Reading a nanobody interface on a head-to-tail stopper

The surface this nanobody covers on the head-to-tail stopper from Actinomycetaceae is a set of strands rich in threonine, bordered by a short helix and by loops. Every structure and every change in binding described here is predicted by a computational model, and none is measured.

Target sequence: MLKRITTTLMIYRAPQGVDDDGYPLLERPWTQWETVAWPVWTVSPRWEEREHAGGRQTVASGLRISAPIDGPRPEPDDVVMVPGLESGGPYRVSGEVLVWDRNPFLAVTRLRGIVVNLERSRR

Starting nanobody: QVQLQESGGGLVQAGGSLRLSCAASGSIFKNNFRTWYRQAPGKQREWVATMVRGTPLTYASSVEGRFTLSRDNAKNTVYLQMNSLKPEDTAVYYCNLQQGEDNYWGQGTQVTVSS

Computed backbone of the complex, before any changes:
Amino acid sequence: MLKRITTTLMIYRAPQGVDDDGYPLLERPWTQWETVAWPVWTVSPRWEEREHAGGRQTVASGLRISAPIDGPRPEPDDVVMVPGLESGGPYRVSGEVLVWDRNPFLAVTRLRGIVVNLERSRR
Amino acid sequence: QVQLQESGGGLVQAGGSLRLSCAASGSIFKNNFRTWYRQAPGKQREWVATMVRGTPLTYASSVEGRFTLSRDNAKNTVYLQMNSLKPEDTAVYYCNLQQGEDNYWGQGTQVTVSS
Repeated sequence: MLKRITTTLMIYRAPQGVDDDGYPLLERPWTQWETVAWPVWTVSPRWEEREHAGGRQTVASGLRISAPIDGPRPEPDDVVMVPGLESGGPYRVSGEVLVWDRNPFLAVTRLRGIVVNLERSRR
Repeated sequence: QVQLQESGGGLVQAGGSLRLSCAASGSIFKNNFRTWYRQAPGKQREWVATMVRGTPLTYASSVEGRFTLSRDNAKNTVYLQMNSLKPEDTAVYYCNLQQGEDNYWGQGTQVTVSS
């Protein structure tokens, strides 16, 4: 199956540096940060299993995003919103960005890509 | 606190054109995302196009070259110019405004393309 852009996500880019009074710009509300459009191939739930008395239970833990390697991507302090979803965010990057290139665990395709895991930001 | 109103849908023959409008009112941030989606009966909602200030416009491959986004900042309105319409473009078209944690939707406008 060929990879196609299926939607565009919203990256709020964490600013670097300080304001005129010396306060870090990233302390400002993330809703005021600069934004970057992030075209992606897939948006899917990221599930995990948890043990409990009646057996194992699958719970949602965040999102898994696949996207072109050459496009923009969120950085560790960035916030991501998924337009058009009731649970569309806010999210932040969880772990490192994975390169999707001929790795047998990622079902390698002829197009190089990345996988970004997102977790919900509680604050 | 933000309201969206779509307009411009209707019935048109294949090969024709329509311009959809999405007017926004209320407290609108400068760094908002404006997105068009569409949904045909029995199908999942499909992303069509996205406009973000300061970045290139993005389009679904099925509409690229035929549809064009534009905006009128004074009216807080985005437009979707739809040319060379095909029967497969038949759907309810929804505009979306995303700002911060808030997602706002219009009520939708029907586009019907007859062959």

Residues are numbered sequentially along each chain, without an antibody numbering scheme. Mutations are always in the binder, and each design is built on and compared with the best so far, the incumbent.

We begin with T58N+E101M. In CDR2, T58 hydrogen-bonds to target T8 and rests on target P39, while E101 in CDR3 lies against target W30 and P90. The variant shows a large loss of predicted affinity. It has no reliable modelled placement, so its new contacts are unknown. Asparagine may miss the bond made by the threonine hydroxyl, but either mutation could be responsible.

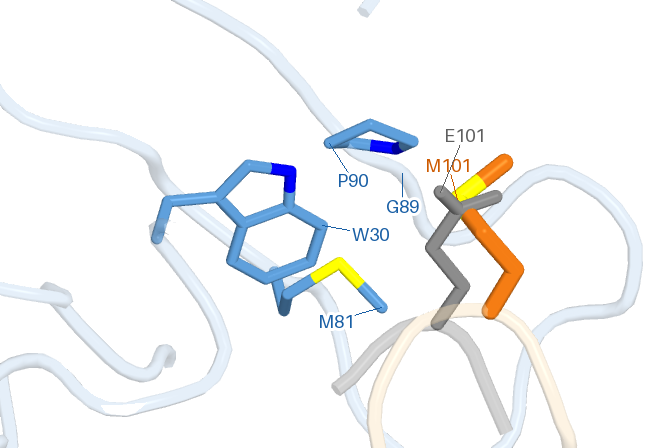
E101M beside target W30 and P90, with the old side chain gray, the new one orange and target residues blue. Each close-up shows one of several predicted models, with close polar atoms joined by dashes; the discussion ignores those that don't recur across predictions.

Next is F33G+P56D. The ring of F33 in CDR1 covers target M10, T35 and A37, whereas P56 in CDR2 has no lasting contact. Carrying this pair, the binder is predicted to bind far worse than the incumbent. Its position on the target is uncertain. Losing the ring could leave a gap, and replacing proline could loosen CDR2.

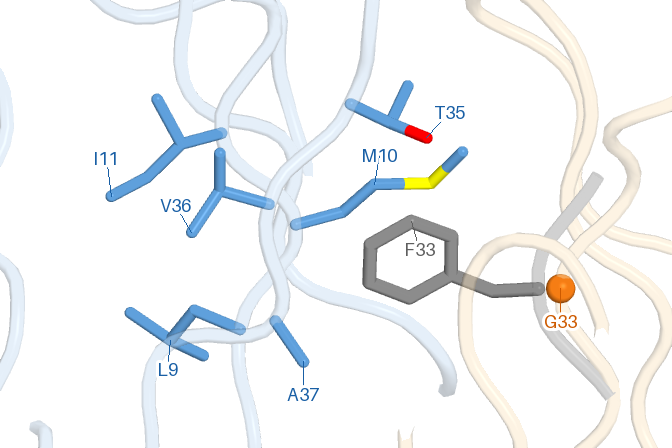
F33G overlaid on the incumbent's pose, near target M10, T35 and A37.

F29M+G100R changes a CDR1 residue that grazes target T31 and a CDR3 glycine whose backbone hydrogen-bonds to target Y12. The predicted effect on binding is strongly negative, and no dependable complex emerges. Glycine allows backbone angles that other residues resist, so arginine might distort the approach to target Y12.

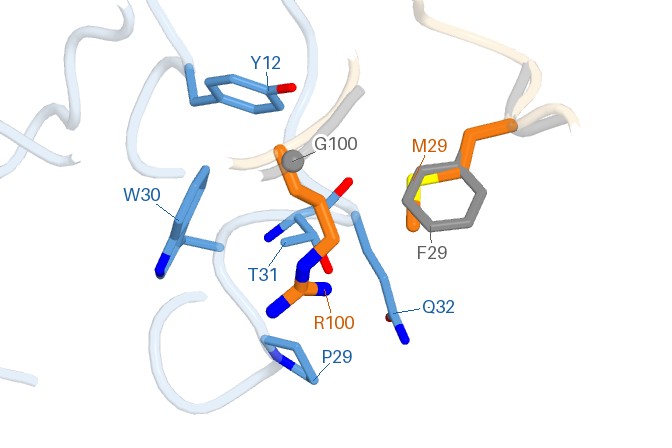
G100R and F29M on the incumbent's pose, near target Y12, W30 and T31.

N32F+F33N moves the aromatic ring one place along CDR1. N32 only brushes target M10, while F33 lies across target M10, T35 and A37. The swap yields a binder expected to grip far less firmly than the incumbent. With no trustworthy structure, we can only suggest that these neighbours point in different directions and cannot trade roles.

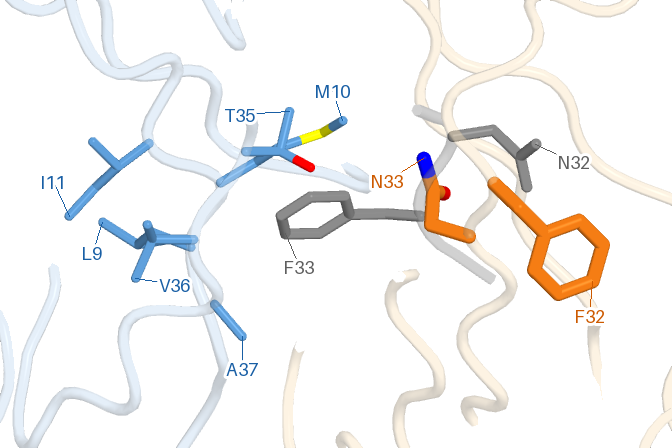
F33N and N32F superimposed on the incumbent, beside target M10, T35 and A37.

Consider N31L+G100A. In CDR1, N31 hydrogen-bonds to the backbone of target W33 and sits against target T35; G100 makes the backbone bond to target Y12. The pair renders the binder much less potent in predicted binding, and its contacts cannot be assigned. Leucine is close to asparagine in size, but its side chain cannot hydrogen-bond, a plausible cost alongside the loss of glycine.

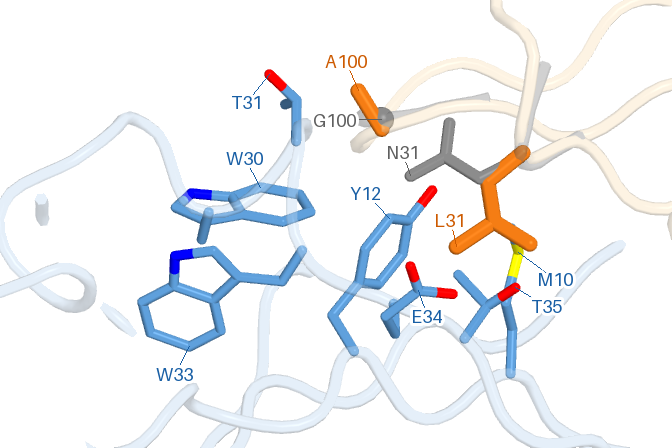
N31L and G100A on the incumbent's pose, with target Y12, W33 and T35.

F33Y+T50A adds a hydroxyl to the ring over target M10, T35 and A37, and trims the CDR2 threonine that meets target T8. This variant is modelled to engage the target far less strongly than the incumbent. No clear binding geometry is found. Crowding at position 33 and lost packing at position 50 are both possible.

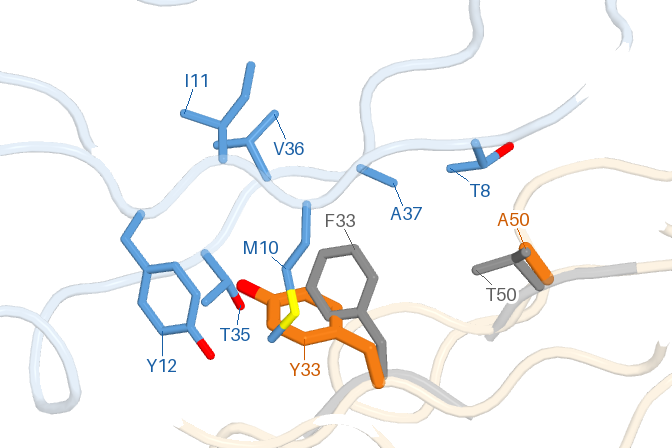
F33Y and T50A overlaid on the incumbent, near target T8, M10 and A37.

T58S+G100S puts serine at T58, the partner of target T8 and P39, and at G100, the partner of target Y12. Predicted affinity falls steeply, leaving the binder's placement unresolved. Serine keeps the hydroxyl of threonine, so the trouble may be the missing methyl group at 58 or, again, the presence of a side chain at 100.

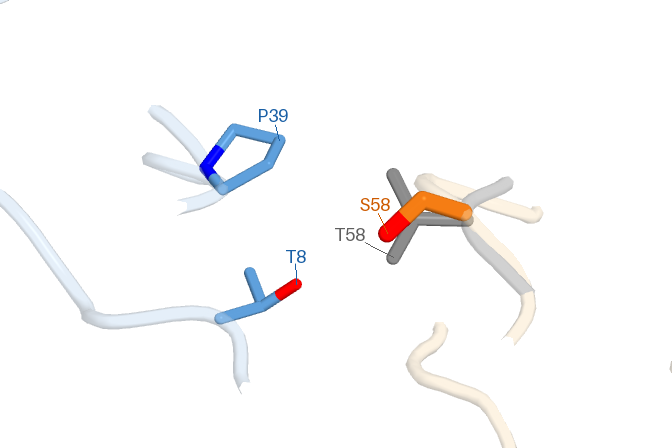
T58S on the incumbent's pose, beside target T8 and P39.

N31M+N103T replaces the asparagine at target W33 and T35, and a CDR3 asparagine that skims target G84 and L85. With these mutations, the binder is computed to bind far worse than the incumbent. There are no reliable new contacts to inspect, but methionine, like leucine, lacks the amide that position 31 offers to the target backbone.

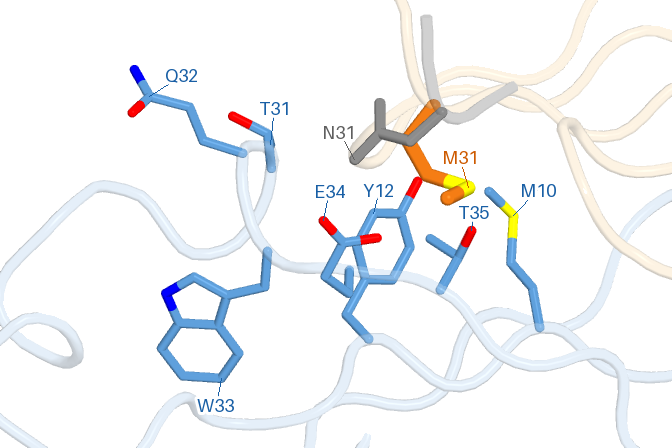
N31M superimposed on the incumbent, near target T31, W33 and T35.

T55V+P56I makes CDR2 more hydrophobic. T55 leans on target V36, and P56 has no regular partner. The effect on predicted binding is negative, and the bound arrangement is uncertain. Valine preserves the shape of threonine, which suggests that the missing hydroxyl or the lost proline restraint matters.

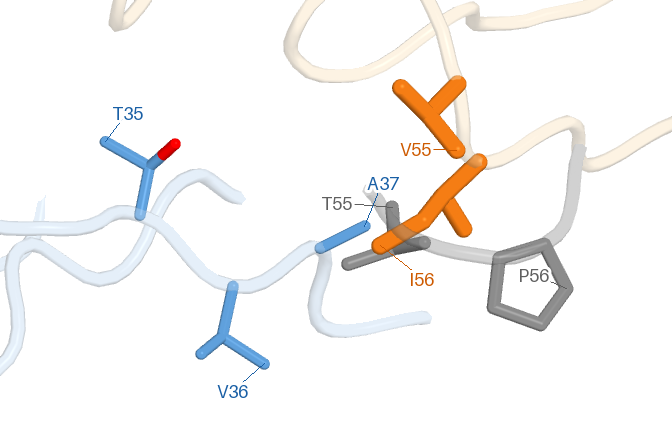
T55V and P56I on the incumbent's pose, along target T35, V36 and A37.

N31F+N103G places a ring where N31 meets target W33 and T35, and removes the side chain lying lightly against target G84 and L85. It yields a binder with a much weaker predicted grip than the incumbent's. The model offers no firm placement, though the result fits a need for asparagine's hydrogen bonding at 31.

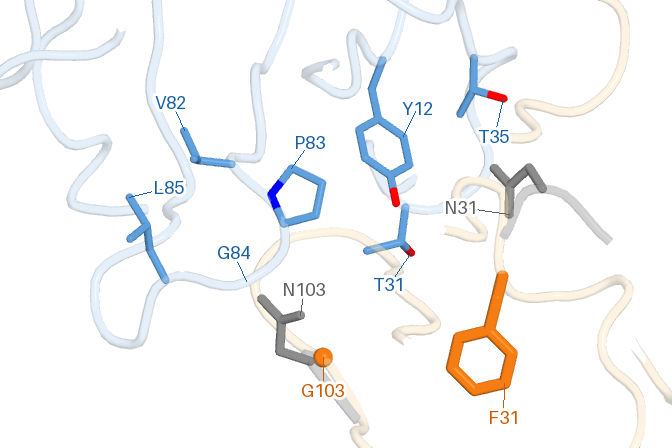
N31F and N103G overlaid on the incumbent, with target T31, T35, G84 and L85.

N32D+Q98M alters N32, at the fringe of target M10, and Q98 in CDR3, which rests on target P83. The pair renders the binder more potent in predicted binding. D32 still only brushes target M10, but M98 extends across target M81, V82 and P83, and binder F33 gains contact with target T8. A flexible nonpolar chain probably suits this hydrophobic patch better than an amide does, although D32 may also contribute. This design becomes the incumbent, and both mutations carry forward.

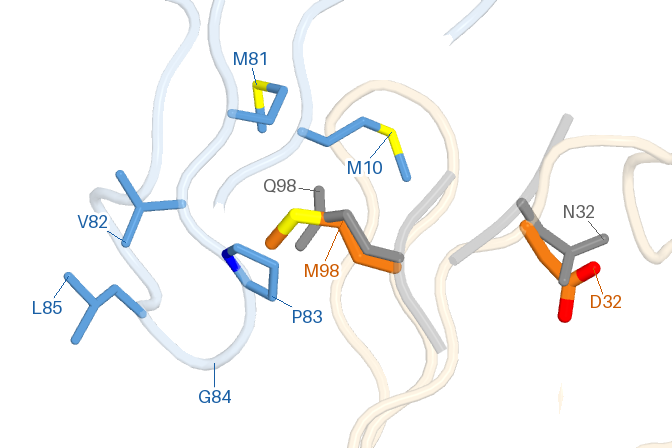
Q98M and N32D with target M10, M81, V82 and P83.

Now take N31Q+T35Q. In the incumbent, N31 bonds to the backbone of target T31 and W33 and contacts target T35. The binder's own T35, in CDR1, just reaches target P83. The variant is predicted to engage far less strongly than the incumbent. Q31 loses the hydrogen bonds and only grazes target T35, and binder F33 leaves target T8, L9 and P83. Binder Q35 settles on target P83 and binder Y37 bonds to target T7, apparently without compensating. Glutamine retains the amide, so its extra length may be the problem at 31.

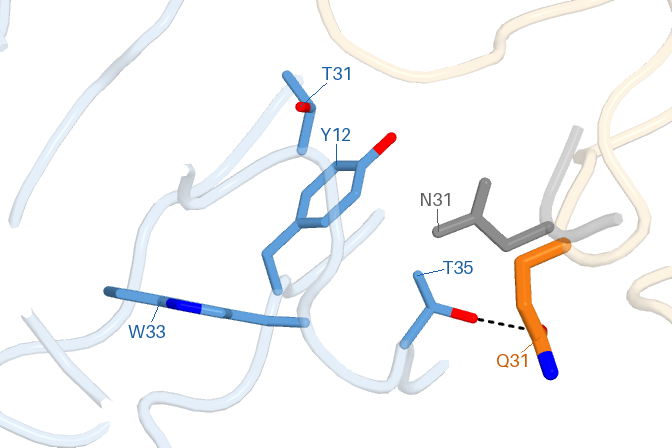
N31Q beside target T31, W33 and T35.

F33G+R53N removes a ring that now contacts target T8, L9, M10 and P83, and replaces a CDR2 arginine with no persistent contact. The variant gives a gain in predicted affinity. G33 scarcely meets target M10, and N53 scarcely meets target T35. The new contacts lie elsewhere: the backbone of binder N31 bonds to target T35, and binder V52 gains target T35 and V36. Removing bulk may let these loops settle against the strand. Yet F33G fared badly with P56D in the starting design, so its value seems to depend on its partner or background. Both mutations join the incumbent.

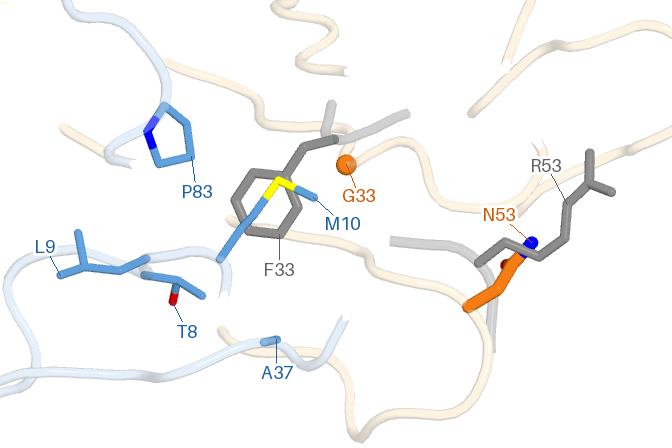
F33G and R53N with target T8, L9, M10 and P83.

N31Q+M98Y changes N31, now hydrogen-bonded to target T31, W33 and T35, and M98, nestled among target M10, M81, V82 and P83. Carrying both, the binder is expected to bind far worse than the incumbent, and it cannot be placed with confidence. Glutamine may again overreach, and a rigid tyrosine may not fit where methionine can bend.

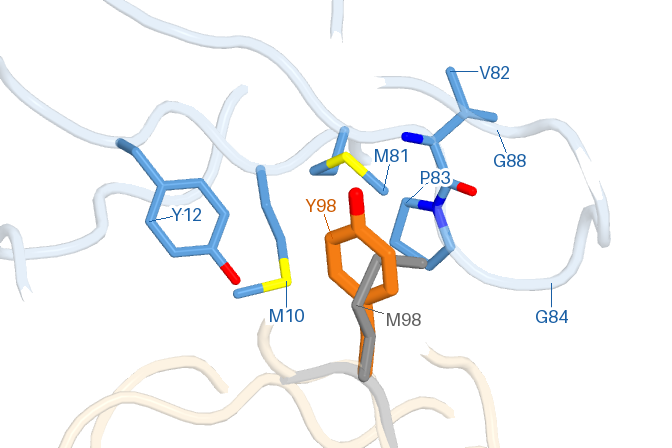
M98Y on the incumbent's pose, among target M10, M81, V82 and P83.

N31L+T55I puts hydrocarbon side chains at N31, bonded to target T31, W33 and T35, and at T55, which touches target V36. The computed effect on binding is strongly negative. New contacts are indeterminate, but the loss of asparagine's side-chain bonds is a reasonable suspect.

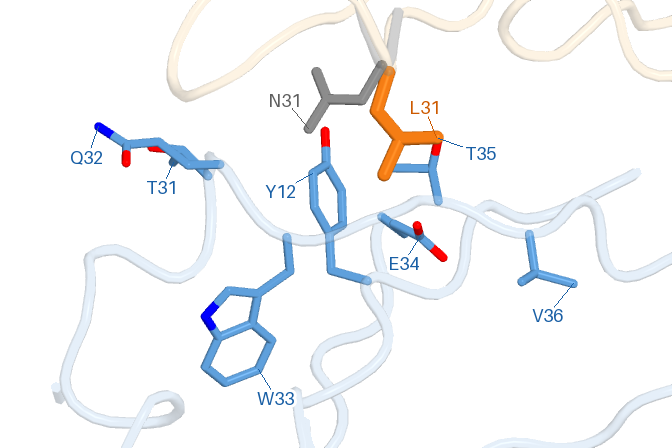
N31L overlaid on the incumbent, near target T31, W33 and T35.

V52I+N103G enlarges the CDR2 valine lying on target M10, T35, V36 and A37. It also removes N103, which now bonds to the backbone of target G84 and L85. This yields a binder predicted to grip about as firmly as the incumbent, which stays. I52 keeps all but target V36, and G103 has no steady contact. The N103 bonds may be dispensable, unless isoleucine offsets their loss. That points toward N31F as the likelier cause of the earlier loss with N103G.

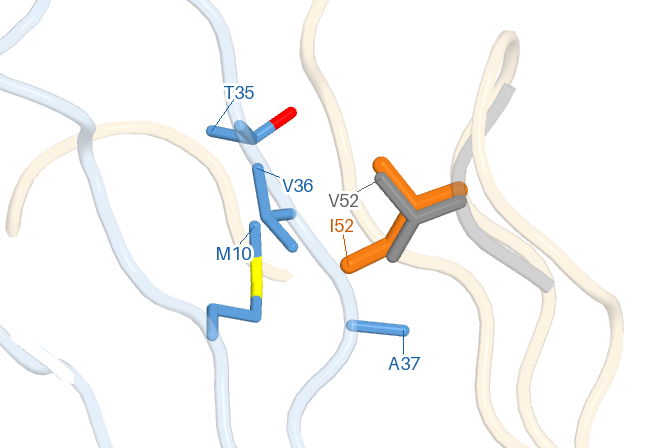
V52I against target M10, T35, V36 and A37.

T50I+N96D changes T50, against target T8, and N96 in CDR3, at the edge of target P83 and G84. The mutations render the binder far less potent in modelled binding. Both new residues keep the old contacts, but binder T58 loses its bond to target T8, and binder N103 loses its bond and packing with target G84. Isoleucine may crowd its neighbours, or aspartate's charge may sit poorly near backbone carbonyls.

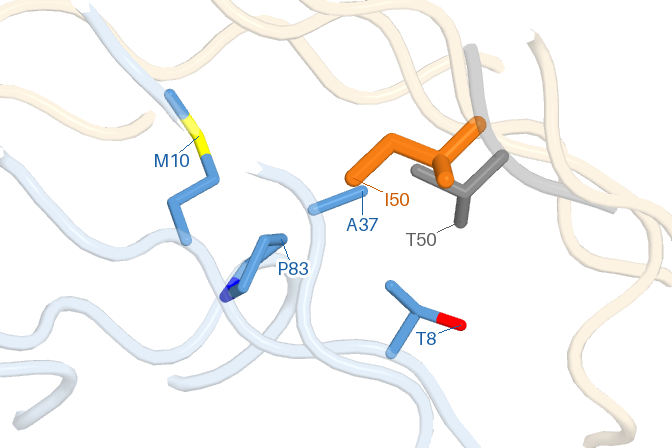
T50I near target T8, M10 and A37.

D32Y+N53D changes residues with only glancing contact, at target M10 and T35 respectively. This variant is predicted to engage less strongly than the incumbent. The new side chains remain peripheral. Binder N31 gains a bond to the backbone of target Q32 but loses those to target T31 and T35, while binder Y37 picks up target G84. The mutations may act indirectly, by shifting CDR1.

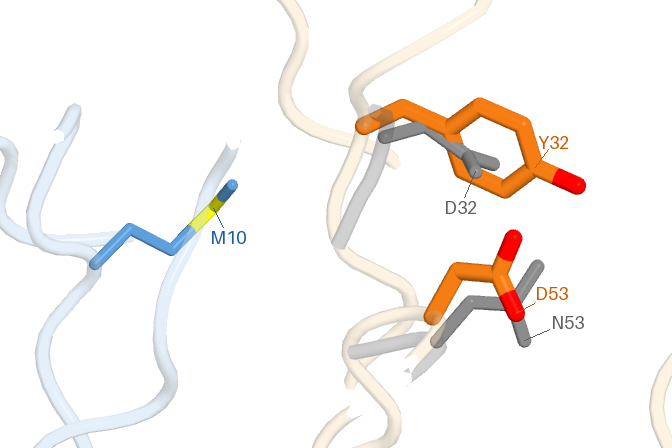
D32Y and N53D with target M10.

The best design overall is N32D+F33G+R53N+Q98M. Its interface is modelled with confidence, and its predicted binding is far better than that of the starting nanobody.

Final sequence: QVQLQESGGGLVQAGGSLRLSCAASGSIFKNDGRTWYRQAPGKQREWVATMVNGTPLTYASSVEGRFTLSRDNAKNTVYLQMNSLKPEDTAVYYCNLMQGEDNYWGQGTQVTVSS

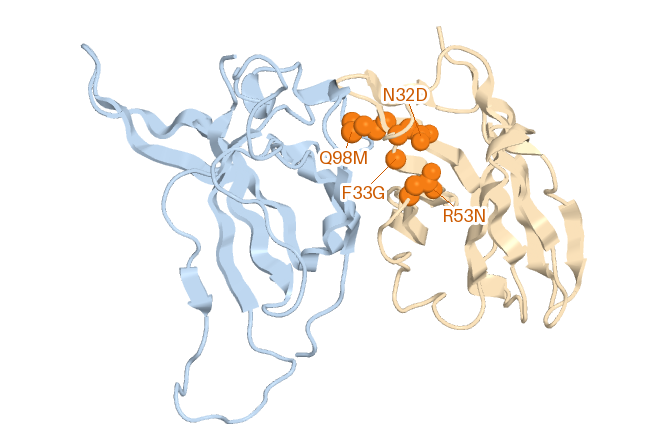
The final complex, with the target pale blue, the binder pale orange and side chains that differ from the start as orange spheres.

What, then, does this target want? Because the mutations come in pairs, preferences at single positions are inferences. The predictions favor asparagine at binder position 31, bonding to target T31, W33 and T35, and glycine at 100, bonding to target Y12. Every design that replaces either fares far worse. They also favor a flexible hydrophobic side chain at 98, methionine here, over target M10 and M81 to P83. With D32, N53 and M98 present, they favor glycine at 33, while valine or isoleucine at 52 covers the nearby target strand.

The favored interface keeps small threonines at binder positions 50 and 58 against target T8, and at 55 against target V36, with binder E101 on target W30 and P90. Binder N103 bonds to the target loop but appears more negotiable. The framework supplies contacts that no mutation tests: W47 on target I5 to T8, Y37 on target P83 and W105 on target G84. The predictions argue against longer or nonpolar side chains at 31 and added side chains at 100. More tentatively, they discourage replacing binder P56, adding bulk at 50, putting a negative charge at 96 or placing a ring at 98.